# An antibody Fv against a Pararhizobium DUF982 domain

A surface that mixes arginines and aspartates with hydrophobic side chains poses a chemical problem: covering its greasy parts also takes water away from nearby charges, which then need new partners. The target here, a DUF982 domain-containing protein from Pararhizobium, has such a surface. All structures and changes in binding below are computed predictions, not measurements.

Target sequence: MPQIHWQKPVKVASHEGEEHIIPGPAEALRSLDRWIRREGCFYERAKDRCHAALELGQPPEDARRAFIVAALDMDVPCARRRL

Starting Fv: VH: EVQLVQSGAEVKKPGASVKVSCKASGYTFTQALMYWVRQAPGQGLEWIGEIITGEGDPNFNEKFKSRATLTVDTSTSTAYLELSSLRSEDTAVYYCARFNGEYYWGQGTLVTVSS VL: DIQMTQSPSSLSASVGDRVTITCKASQNVNKMVAWFQQKPGKAPKGLIRSASTLESGVPSRFSGSGSGTDFTLTISSLQPEDFATYYCQQSGITSITFGQGTKVEIK

Predicted starting complex, target first:
Amino acid sequence: MPQIHWQKPVKVASHEGEEHIIPGPAEALRSLDRWIRREGCFYERAKDRCHAALELGQPPEDARRAFIVAALDMDVPCARRRL
Amino acid sequence: EVQLVQSGAEVKKPGASVKVSCKASGYTFTQALMYWVRQAPGQGLEWIGEIITGEGDPNFNEKFKSRATLTVDTSTSTAYLELSSLRSEDTAVYYCARFNGEYYWGQGTLVTVSS
Amino acid sequence: DIQMTQSPSSLSASVGDRVTITCKASQNVNKMVAWFQQKPGKAPKGLIRSASTLESGVPSRFSGSGSGTDFTLTISSLQPEDFATYYCQQSGITSITFGQGTKVEIK
């Protein structure tokens, strides 16, 4: 089965500040399921887009953007290394 | 407090380019989505595009995709919109706006394109 | 591309009136709708996100509702500072679009 990875992985921080690297839609779904707040329309859109990428052949980069927007809306920092 | 301060008004001739800056303060610049929106005189709001400031990853309205460039400079916490091949219908107030669950808008930059 | 159609384009109202502005999406946008207020010569200001969530500092007389294609902004008791133009906005699949605006004027 083909692995689906984004061209550029997404870095997110846990509520404790620990950085996690999310390379694609499958990993994003596992991350979303562990978020403290698992609600709201941006959260649900991120889940739907990740499922669409994995299951329906939809563009994985759409899922990436939806995941980042959900993280921003949920106040989950998208940490790059401390710049 | 969150502030978005934009560069000053510009007057350009058709065919030229303009680059509008949007300097951010009061939040972590790399943890936001930055929108660019314009408003022609007496008209409504029109989305130009957006950039994930931590990624430098833009997304564009198809109308502008061939002429617009969105960039960021994280060292100065500044986002940029560049629009090329200007026409008179590009005369508008250009806004940056930040999203991270809430929206904050810059003060706007008037760009006038006249022959 | 998803079109947002606001109604009415303008209205006149008195202080204390209940004002209702509607926005219709050309396709299902779930709750991905925001509302903005713009006063003359000023930048827009966020009021509502995700159809019904008030932004910080927005008075409780503002409320939003809707899901799918039909959305409403309500001002329960219009105040002098509420005379402005209001815009809805959708965050659709690949694009963002605004309604054409609704101007609320003093009667």

Numbering is sequential along each chain, not by an antibody scheme. Binder residues carry VH or VL, and unlabelled residues belong to the target. Each candidate is built on and compared with the reference, the best design so far. The first reference is the starting Fv, which cannot be placed on the target with confidence.

## The CDR loops and the target's helices

The first candidate carries VH p.Ala32Thr and VL p.Ser50Asn, at positions with no reliable contacts. The prediction is that they weaken binding, so both are dropped. The binding mode remains unresolved, leaving no structural explanation.

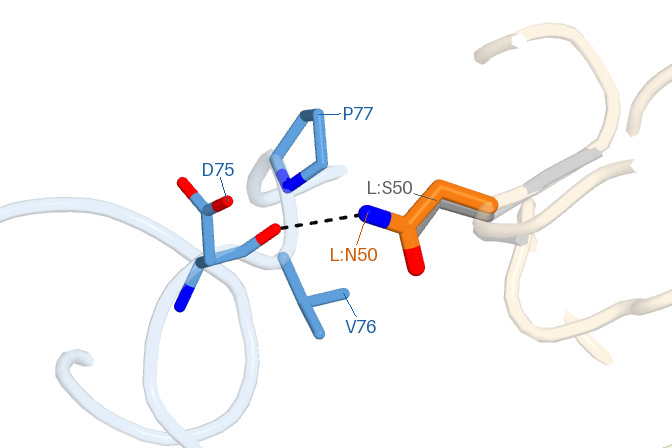
VL p.Ser50Asn near Asp75, Val76 and Pro77, with the old binder overlaid on the new pose; in close-ups the old side chain is gray, the new one orange and the target blue. Here and below, any dashes link polar atoms that lie close in one sampled model; a bond that most other predictions lack is treated as absent in the text.

Next come VH p.Gly101Lys and VH p.Tyr103Phe in CDR-H3, again without known contacts. When they are introduced, predicted binding improves, and this becomes the reference. A pose emerges in which VH Lys101 rests against Asp73, while VH Phe103 has no consistent partner. A positive charge plausibly suits this acidic spot, though the mutations are not separated.

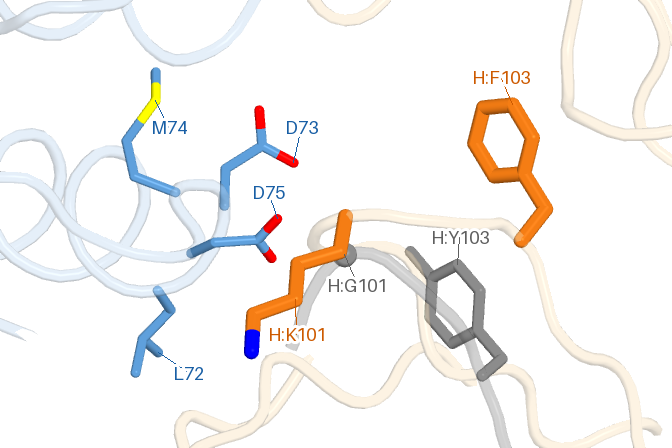
VH p.Gly101Lys and VH p.Tyr103Phe, shown with Leu72, Asp73, Met74 and Asp75.

The following candidate combines VH p.Glu55Trp, VH p.Lys101Tyr and VL p.Ser91Gln. VH Glu55 forms a salt bridge with Arg64 and lies against Ile68, VH Lys101 meets Asp73, and VL Ser91 has a backbone hydrogen bond to Arg45. The predicted outcome is a decline. The Fv docks differently, with the tryptophan near the target's N-terminus, the tyrosine at Glu44 and the glutamine at Arg38. Removing two complementary charges may undo the earlier pose.

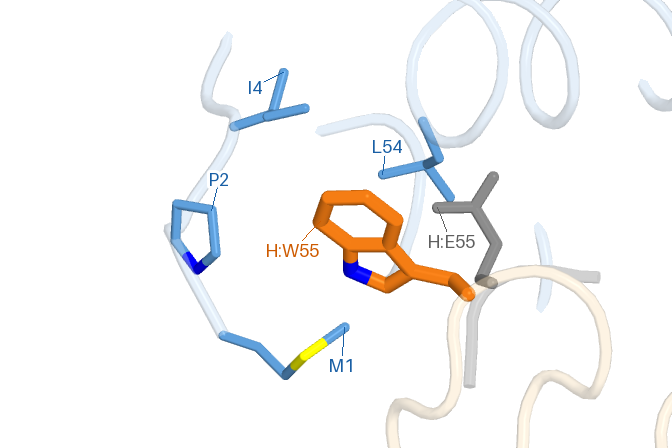
VH p.Glu55Trp with Met1, Pro2, Ile4 and Leu54, the old binder overlaid on the new pose.

VH p.Glu55Asp and VL p.Ser91Arg revisit two of those positions, joined by VL p.Met32Ile, where the methionine lies against Cys41 and Arg45. Computed against the reference, the result is positive for binding, and all three carry forward. In a shifted pose, VH Asp55 keeps the Arg64 bridge and adds a backbone hydrogen bond to Lys8. VL Ile32 and VL Arg91 both reach Phe42, and the arginine pairs with Asp73 as VL Arg49 lets go. Covering Phe42 while keeping charges paired probably helps.

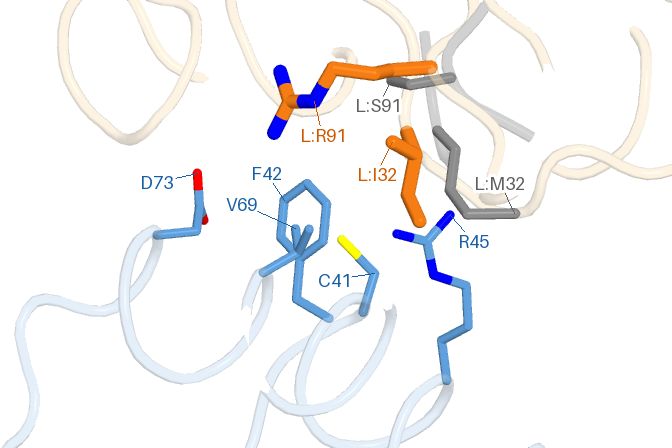
VL p.Met32Ile and VL p.Ser91Arg with Cys41, Phe42, Arg45, Val69 and Asp73, the old binder overlaid on the new pose.

## The Asp73–Asp75 patch and the Arg64–Arg65 edge

VH p.Lys101Arg replaces a lysine that now bridges to Asp75 and hydrogen-bonds through its backbone to Asp73. VL p.Arg91Gly removes the side chain spanning Phe42 and Asp73. Under these mutations, the modelled interface becomes far weaker, and no dependable pose remains. Glycine is the likelier cause, since it gives up both packing and charge.

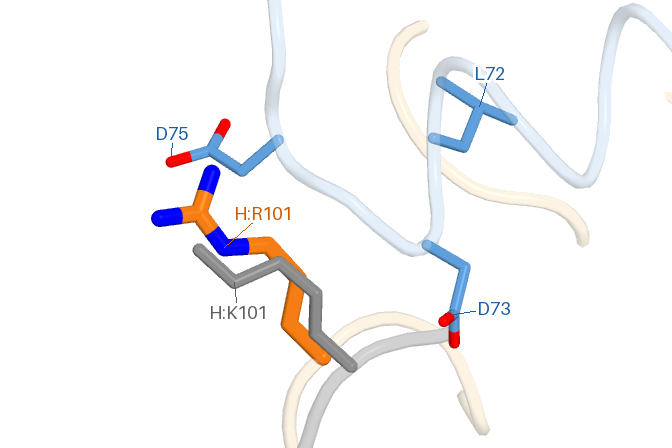
VH p.Lys101Arg near Leu72, Asp73 and Asp75, overlaid on the reference pose.

Another candidate carries VH p.Leu33Gln, VH p.Asp55Tyr and VL p.Ser50Gly. VH Leu33 grazes Arg65, Val69 and Leu72, VH Asp55 holds Lys8 and Arg64, and VL Ser50 brushes Cys41 and Phe42. The comparison predicts much worse binding, with no settled orientation. As with tryptophan, an aromatic at VH 55 cannot make the salt bridge, although the other mutations may contribute.

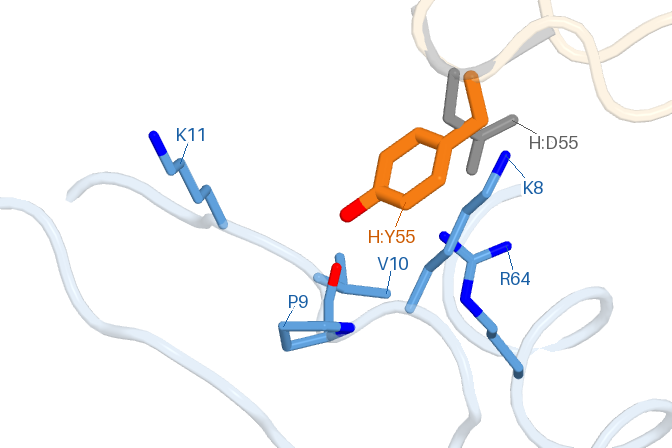
VH p.Asp55Tyr near Lys8, Pro9, Val10, Lys11 and Arg64, overlaid on the reference pose.

VH p.Asp55Glu and VH p.Lys101Arg preserve the charges facing Arg64 and Asp75, while VH p.Pro58Ser replaces a proline that skims Arg65. The expectation is that binding stays about the same, and the reference stands. VH Glu55 bridges Lys8 and Arg64, VH Arg101 hydrogen-bonds to Leu72 and Asp73, and VH Ser58 makes no lasting contact. Arginine seems tolerable at VH 101, which strengthens the earlier suspicion of VL Gly91.

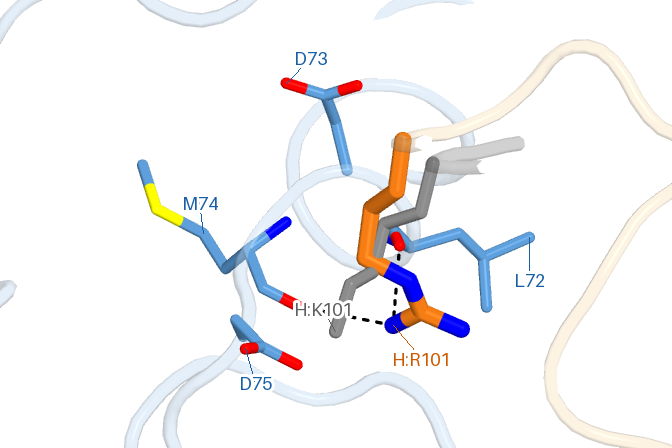
VH p.Lys101Arg with Leu72, Asp73, Met74 and Asp75.

VH Asn100 rests on Leu72, and VL Ile93 sits among Arg45, Arg49, Asp62, Arg65 and Ala66. When VH p.Asn100Tyr and VL p.Ile93Lys are introduced, predicted binding is greatly weakened. The Fv loses its defined placement. Lysine may be repelled by the surrounding arginines, and tyrosine may crowd CDR-H3.

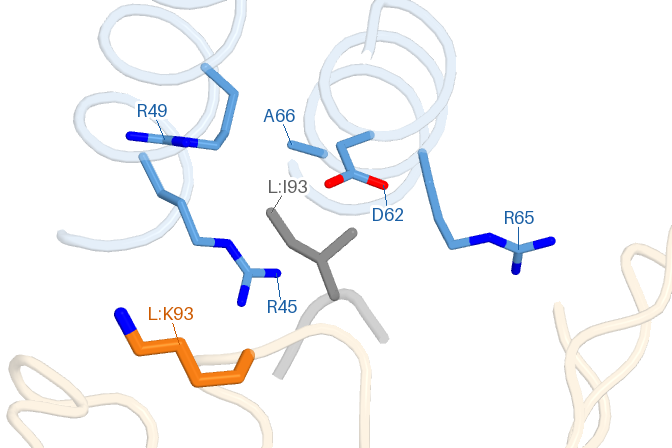
VL p.Ile93Lys near Arg45, Arg49, Asp62, Arg65 and Ala66, overlaid on the reference pose.

The next mutations are VH p.Leu33Asn, VH p.Ile52Pro and VH p.Pro58Asp. VH Ile52 packs against Arg65 and Ile68, while the other two positions touch the same helix only lightly. The computed outcome is a steep decline, without a trustworthy pose. Asparagine gives up hydrophobic surface and proline could distort CDR-H2, but the blame cannot be assigned.

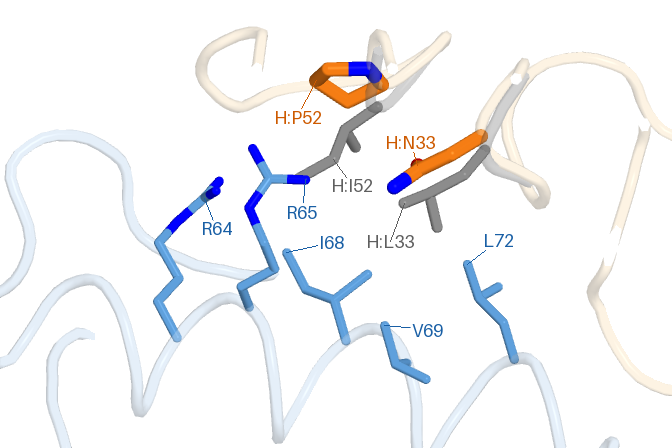
VH p.Leu33Asn and VH p.Ile52Pro near Arg64, Arg65, Ile68, Val69 and Leu72, overlaid on the reference pose.

## The rim from Arg45 to the C-terminal loop

VH p.Pro58Asp appears again beside Arg65, now with VH p.Phe103Arg and VL p.Asn30Glu, whose old residues have no regular target contact. Against the reference, the computed effect on binding is favorable, and this candidate takes over. VL Glu30 bridges to Arg45 despite nearby Asp48, VH Asp58 makes a backbone hydrogen bond to Arg65, and VH Arg103 finds no steady partner. The pose shifts, bringing VH Phe99 onto Phe42, Val69 and Leu72. Both the new charge pair and this packing could explain the gain.

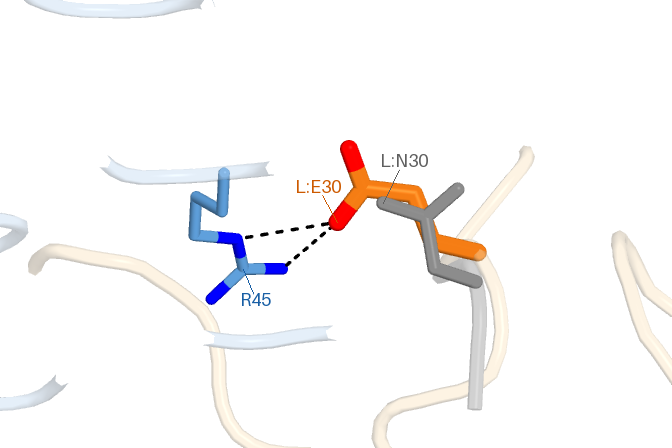
VL p.Asn30Glu with Arg45.

VH p.Ile52Leu alters a contact with Ile68, while VH p.Gly54Glu and VL p.Gly92Asp replace glycines that just reach Ala79 and Arg45, respectively. Under this set, the interface is predicted to become much weaker. The leucine still meets Ile68, the glutamate lies on Ala79 and Arg80, and the aspartate still only grazes Arg45. Neither acid gains a salt bridge, and VH Asp58 loses its bond to Arg65. The loops may need glycine's flexibility.

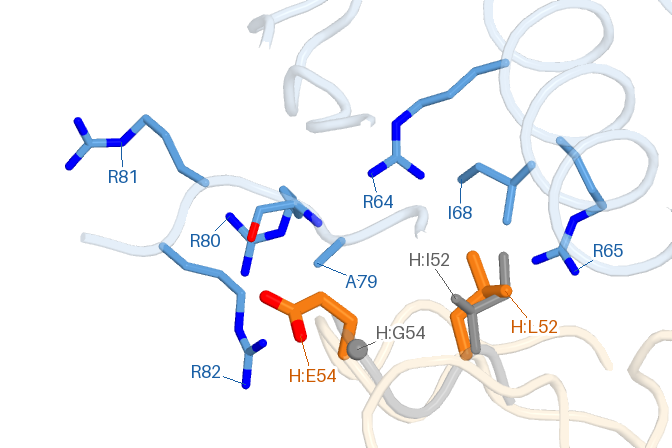
VH p.Ile52Leu and VH p.Gly54Glu with Arg64, Arg65, Ile68, Ala79 and Arg80 to Arg82.

VH p.Gly54Tyr, again beside Ala79, is paired with VL p.Arg91Met, where the arginine now contacts Phe42 and Arg45 without bridging to Asp73. The comparison predicts worse binding. Methionine keeps both contacts and tyrosine lies against Cys78 and Ala79, but VH Phe99 and VH Asn100 lose their contacts with Asp73. Extra packing at the rim apparently fails to make up for disturbing CDR-H3.

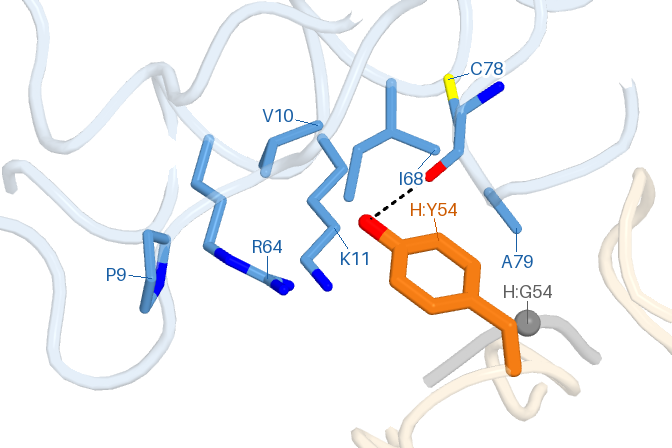
VH p.Gly54Tyr with Pro9, Val10, Lys11, Arg64, Ile68, Cys78 and Ala79.

A further candidate has VH p.Asp55Glu, VH p.Asn100Leu and VL p.Glu30Asn. The old residues bond, respectively, to Lys8 and Arg64, the Asp73 backbone, and Arg45. The forecast is a large loss of binding. VH Glu55 keeps Arg64 but trades Lys8 for Arg80, and VL Asn30 loses Arg45. VH Leu100 settles on Phe42, Val69 and Leu72, while VH Phe99 leaves the first two, so it may merely displace existing packing.

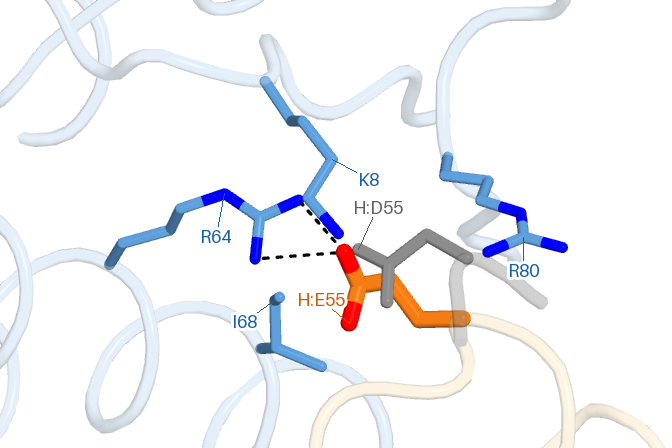
VH p.Asp55Glu with Lys8, Arg64, Ile68 and Arg80.

When only VH p.Asp55Glu and VL p.Glu30Asn are introduced, at the same Lys8, Arg64 and Arg45 contacts, predicted binding again falls sharply. The leucine is therefore not needed for the loss. The Arg45 bridge and Lys8 bond disappear, as do the hydrogen bonds from VH Asp58 and VH Asn100. Since VH Glu55 is tolerated in an earlier candidate, suspicion falls on losing VL Glu30, though the pose has shifted since then.

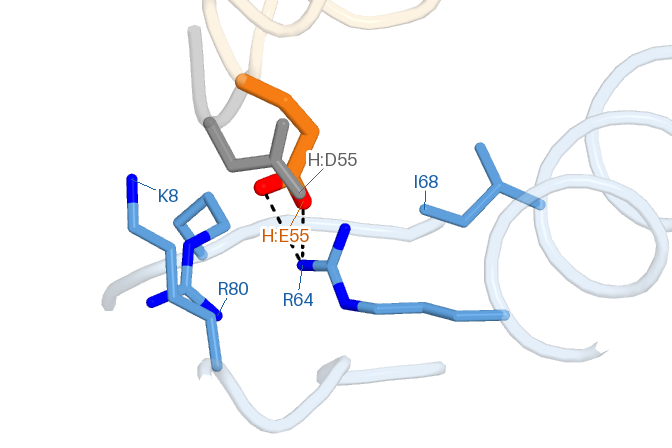
VH p.Asp55Glu in the two-mutation candidate, with Lys8, Arg64, Ile68 and Arg80.

## The Phe42, Val69 and Leu72 patch and its neighbors

Three mutations are made together: VH p.Asp58Pro, VH p.Phe99Leu and VH p.Lys101Gln. VH Asp58 bonds to Arg65, VH Phe99 covers Phe42, Val69, Leu72 and Asp73, and VH Lys101 now only brushes Asp75. The predicted outcome is a severe decline. The pose shifts, with the proline skimming Arg65 and the leucine scarcely reaching Met74. The glutamine's new hydrogen bond to Arg80 probably cannot compensate for the lost aromatic packing.

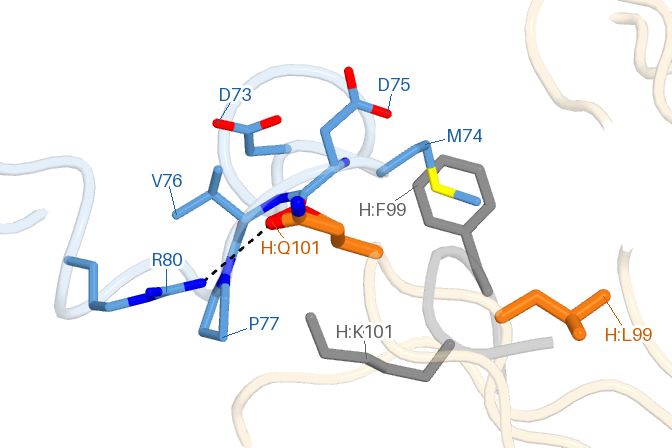
VH p.Lys101Gln and VH p.Phe99Leu with Asp73 to Pro77 and Arg80, the old binder overlaid on the new pose.

VH p.Asp57Glu lengthens an acid bridging Arg64 and Arg65, VH p.Asn100Trp replaces the partner of the Asp73 backbone, and VL p.Ser50Leu enlarges a light contact with Cys41 and Phe42. Computed against the reference, the effect on binding is strongly negative. The glutamate adds Lys8, the tryptophan covers Leu72 to Met74, and the leucine meets Cys41 and Asp75. However, the Fv shifts, breaking the links from VH Asp55 to Arg64 and VH Asp58 to Arg65. Added bulk may push it out of register.

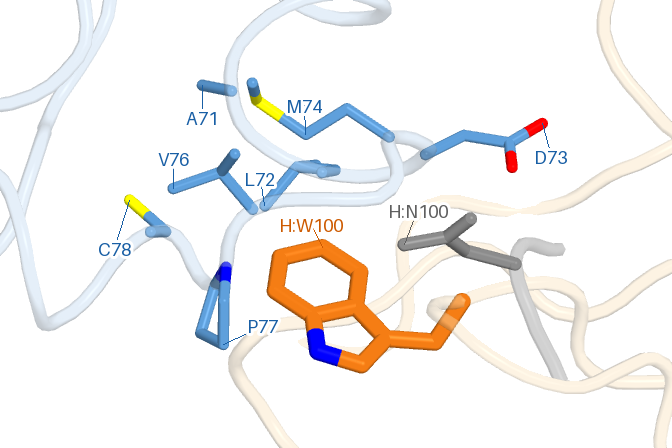
VH p.Asn100Trp with Ala71 to Met74 and Val76 to Cys78, the old binder overlaid on the new pose.

VH Leu33 lies at the fringe of Arg65, Val69 and Leu72, and VL Ile32 rests on Cys41, Phe42 and Arg45. Under VH p.Leu33Phe and VL p.Ile32Val, the modelled interface becomes much weaker. Valine keeps the same partners. The new ring reaches Ile68, Val69 and Leu72, but VH Phe99 loses Phe42, Val69 and Leu72, suggesting that the two rings compete for space.

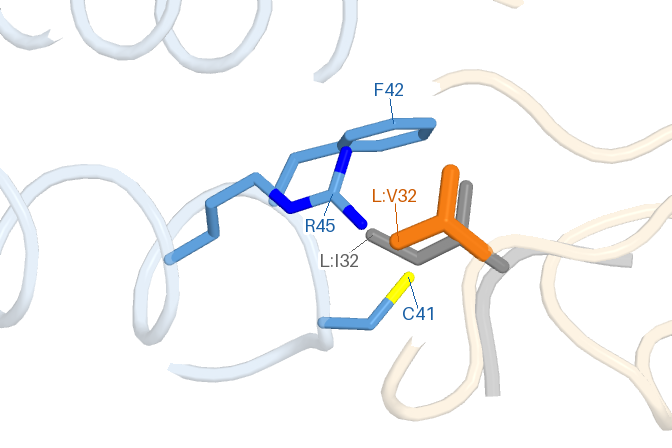
VL p.Ile32Val with Cys41, Phe42 and Arg45.

VH p.Gly54Asn, VH p.Phe99Ile and VL p.Ile93Phe change the residues facing Ala79, the hydrophobic patch, and the cluster of Arg45, Arg49, Asp62 and Arg65, respectively. The comparison predicts far worse binding. VH Asn54 gains a backbone hydrogen bond to Arg80, but VH Ile99 only grazes Val69, VL Phe93 misses Arg65, and VH Asn100 loses Asp73. Like leucine, isoleucine seems unable to replace the ring at VH 99.

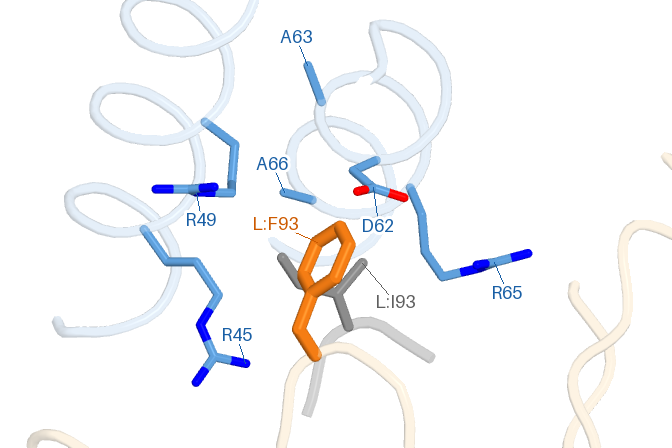
VL p.Ile93Phe with Arg45, Arg49, Asp62, Ala63, Arg65 and Ala66.

## What the target asks of a binder

The best design is the standing reference, with VH p.Glu55Asp, p.Pro58Asp, p.Gly101Lys and p.Tyr103Arg, and VL p.Asn30Glu, p.Met32Ile and p.Ser91Arg. It is predicted to bind far better than the starting Fv, with moderate confidence in the interface.

Final Fv: VH: EVQLVQSGAEVKKPGASVKVSCKASGYTFTQALMYWVRQAPGQGLEWIGEIITGDGDDNFNEKFKSRATLTVDTSTSTAYLELSSLRSEDTAVYYCARFNKERYWGQGTLVTVSS VL: DIQMTQSPSSLSASVGDRVTITCKASQNVEKIVAWFQQKPGKAPKGLIRSASTLESGVPSRFSGSGSGTDFTLTISSLQPEDFATYYCQQRGITSITFGQGTKVEIK

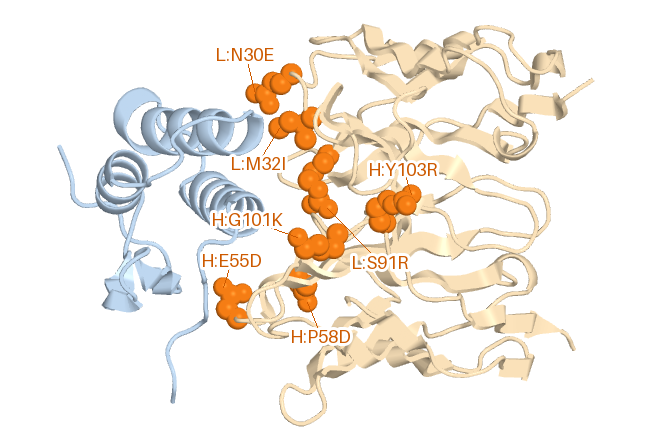
The final complex, with the target pale blue, the binder pale orange and side chains that differ from the start as orange spheres.

The predictions favor a hydrophobic center ringed by matched charges, although mutations always come in groups, so individual preferences are inferences. An aromatic ring at VH 99 covers Phe42, Val69 and Leu72. Aliphatic side chains support it: VH Ile52 on Ile68, VL Ile32 on Cys41 and Phe42, and VL Ile93 among the target's arginines. VL Arg91 also packs against Phe42.

Acids suit the basic rim, with VH Glu50, VH Asp55 and VH Asp57 pairing with Arg64 and Arg65, and VL Glu30 with Arg45. VH Asp58 adds a backbone hydrogen bond to Arg65. Asp73 takes a positive partner, VL Arg49, and its backbone bonds to the small, polar VH Asn100.

The predictions argue against removing those acids, replacing VH Phe99 with an aliphatic residue, adding bulk at VH 33 or VH 100, putting lysine at VL 93, or giving up the glycines at VH 54 and VL 92. New contacts appear to be of little value when they displace the central packing or the bonds around it.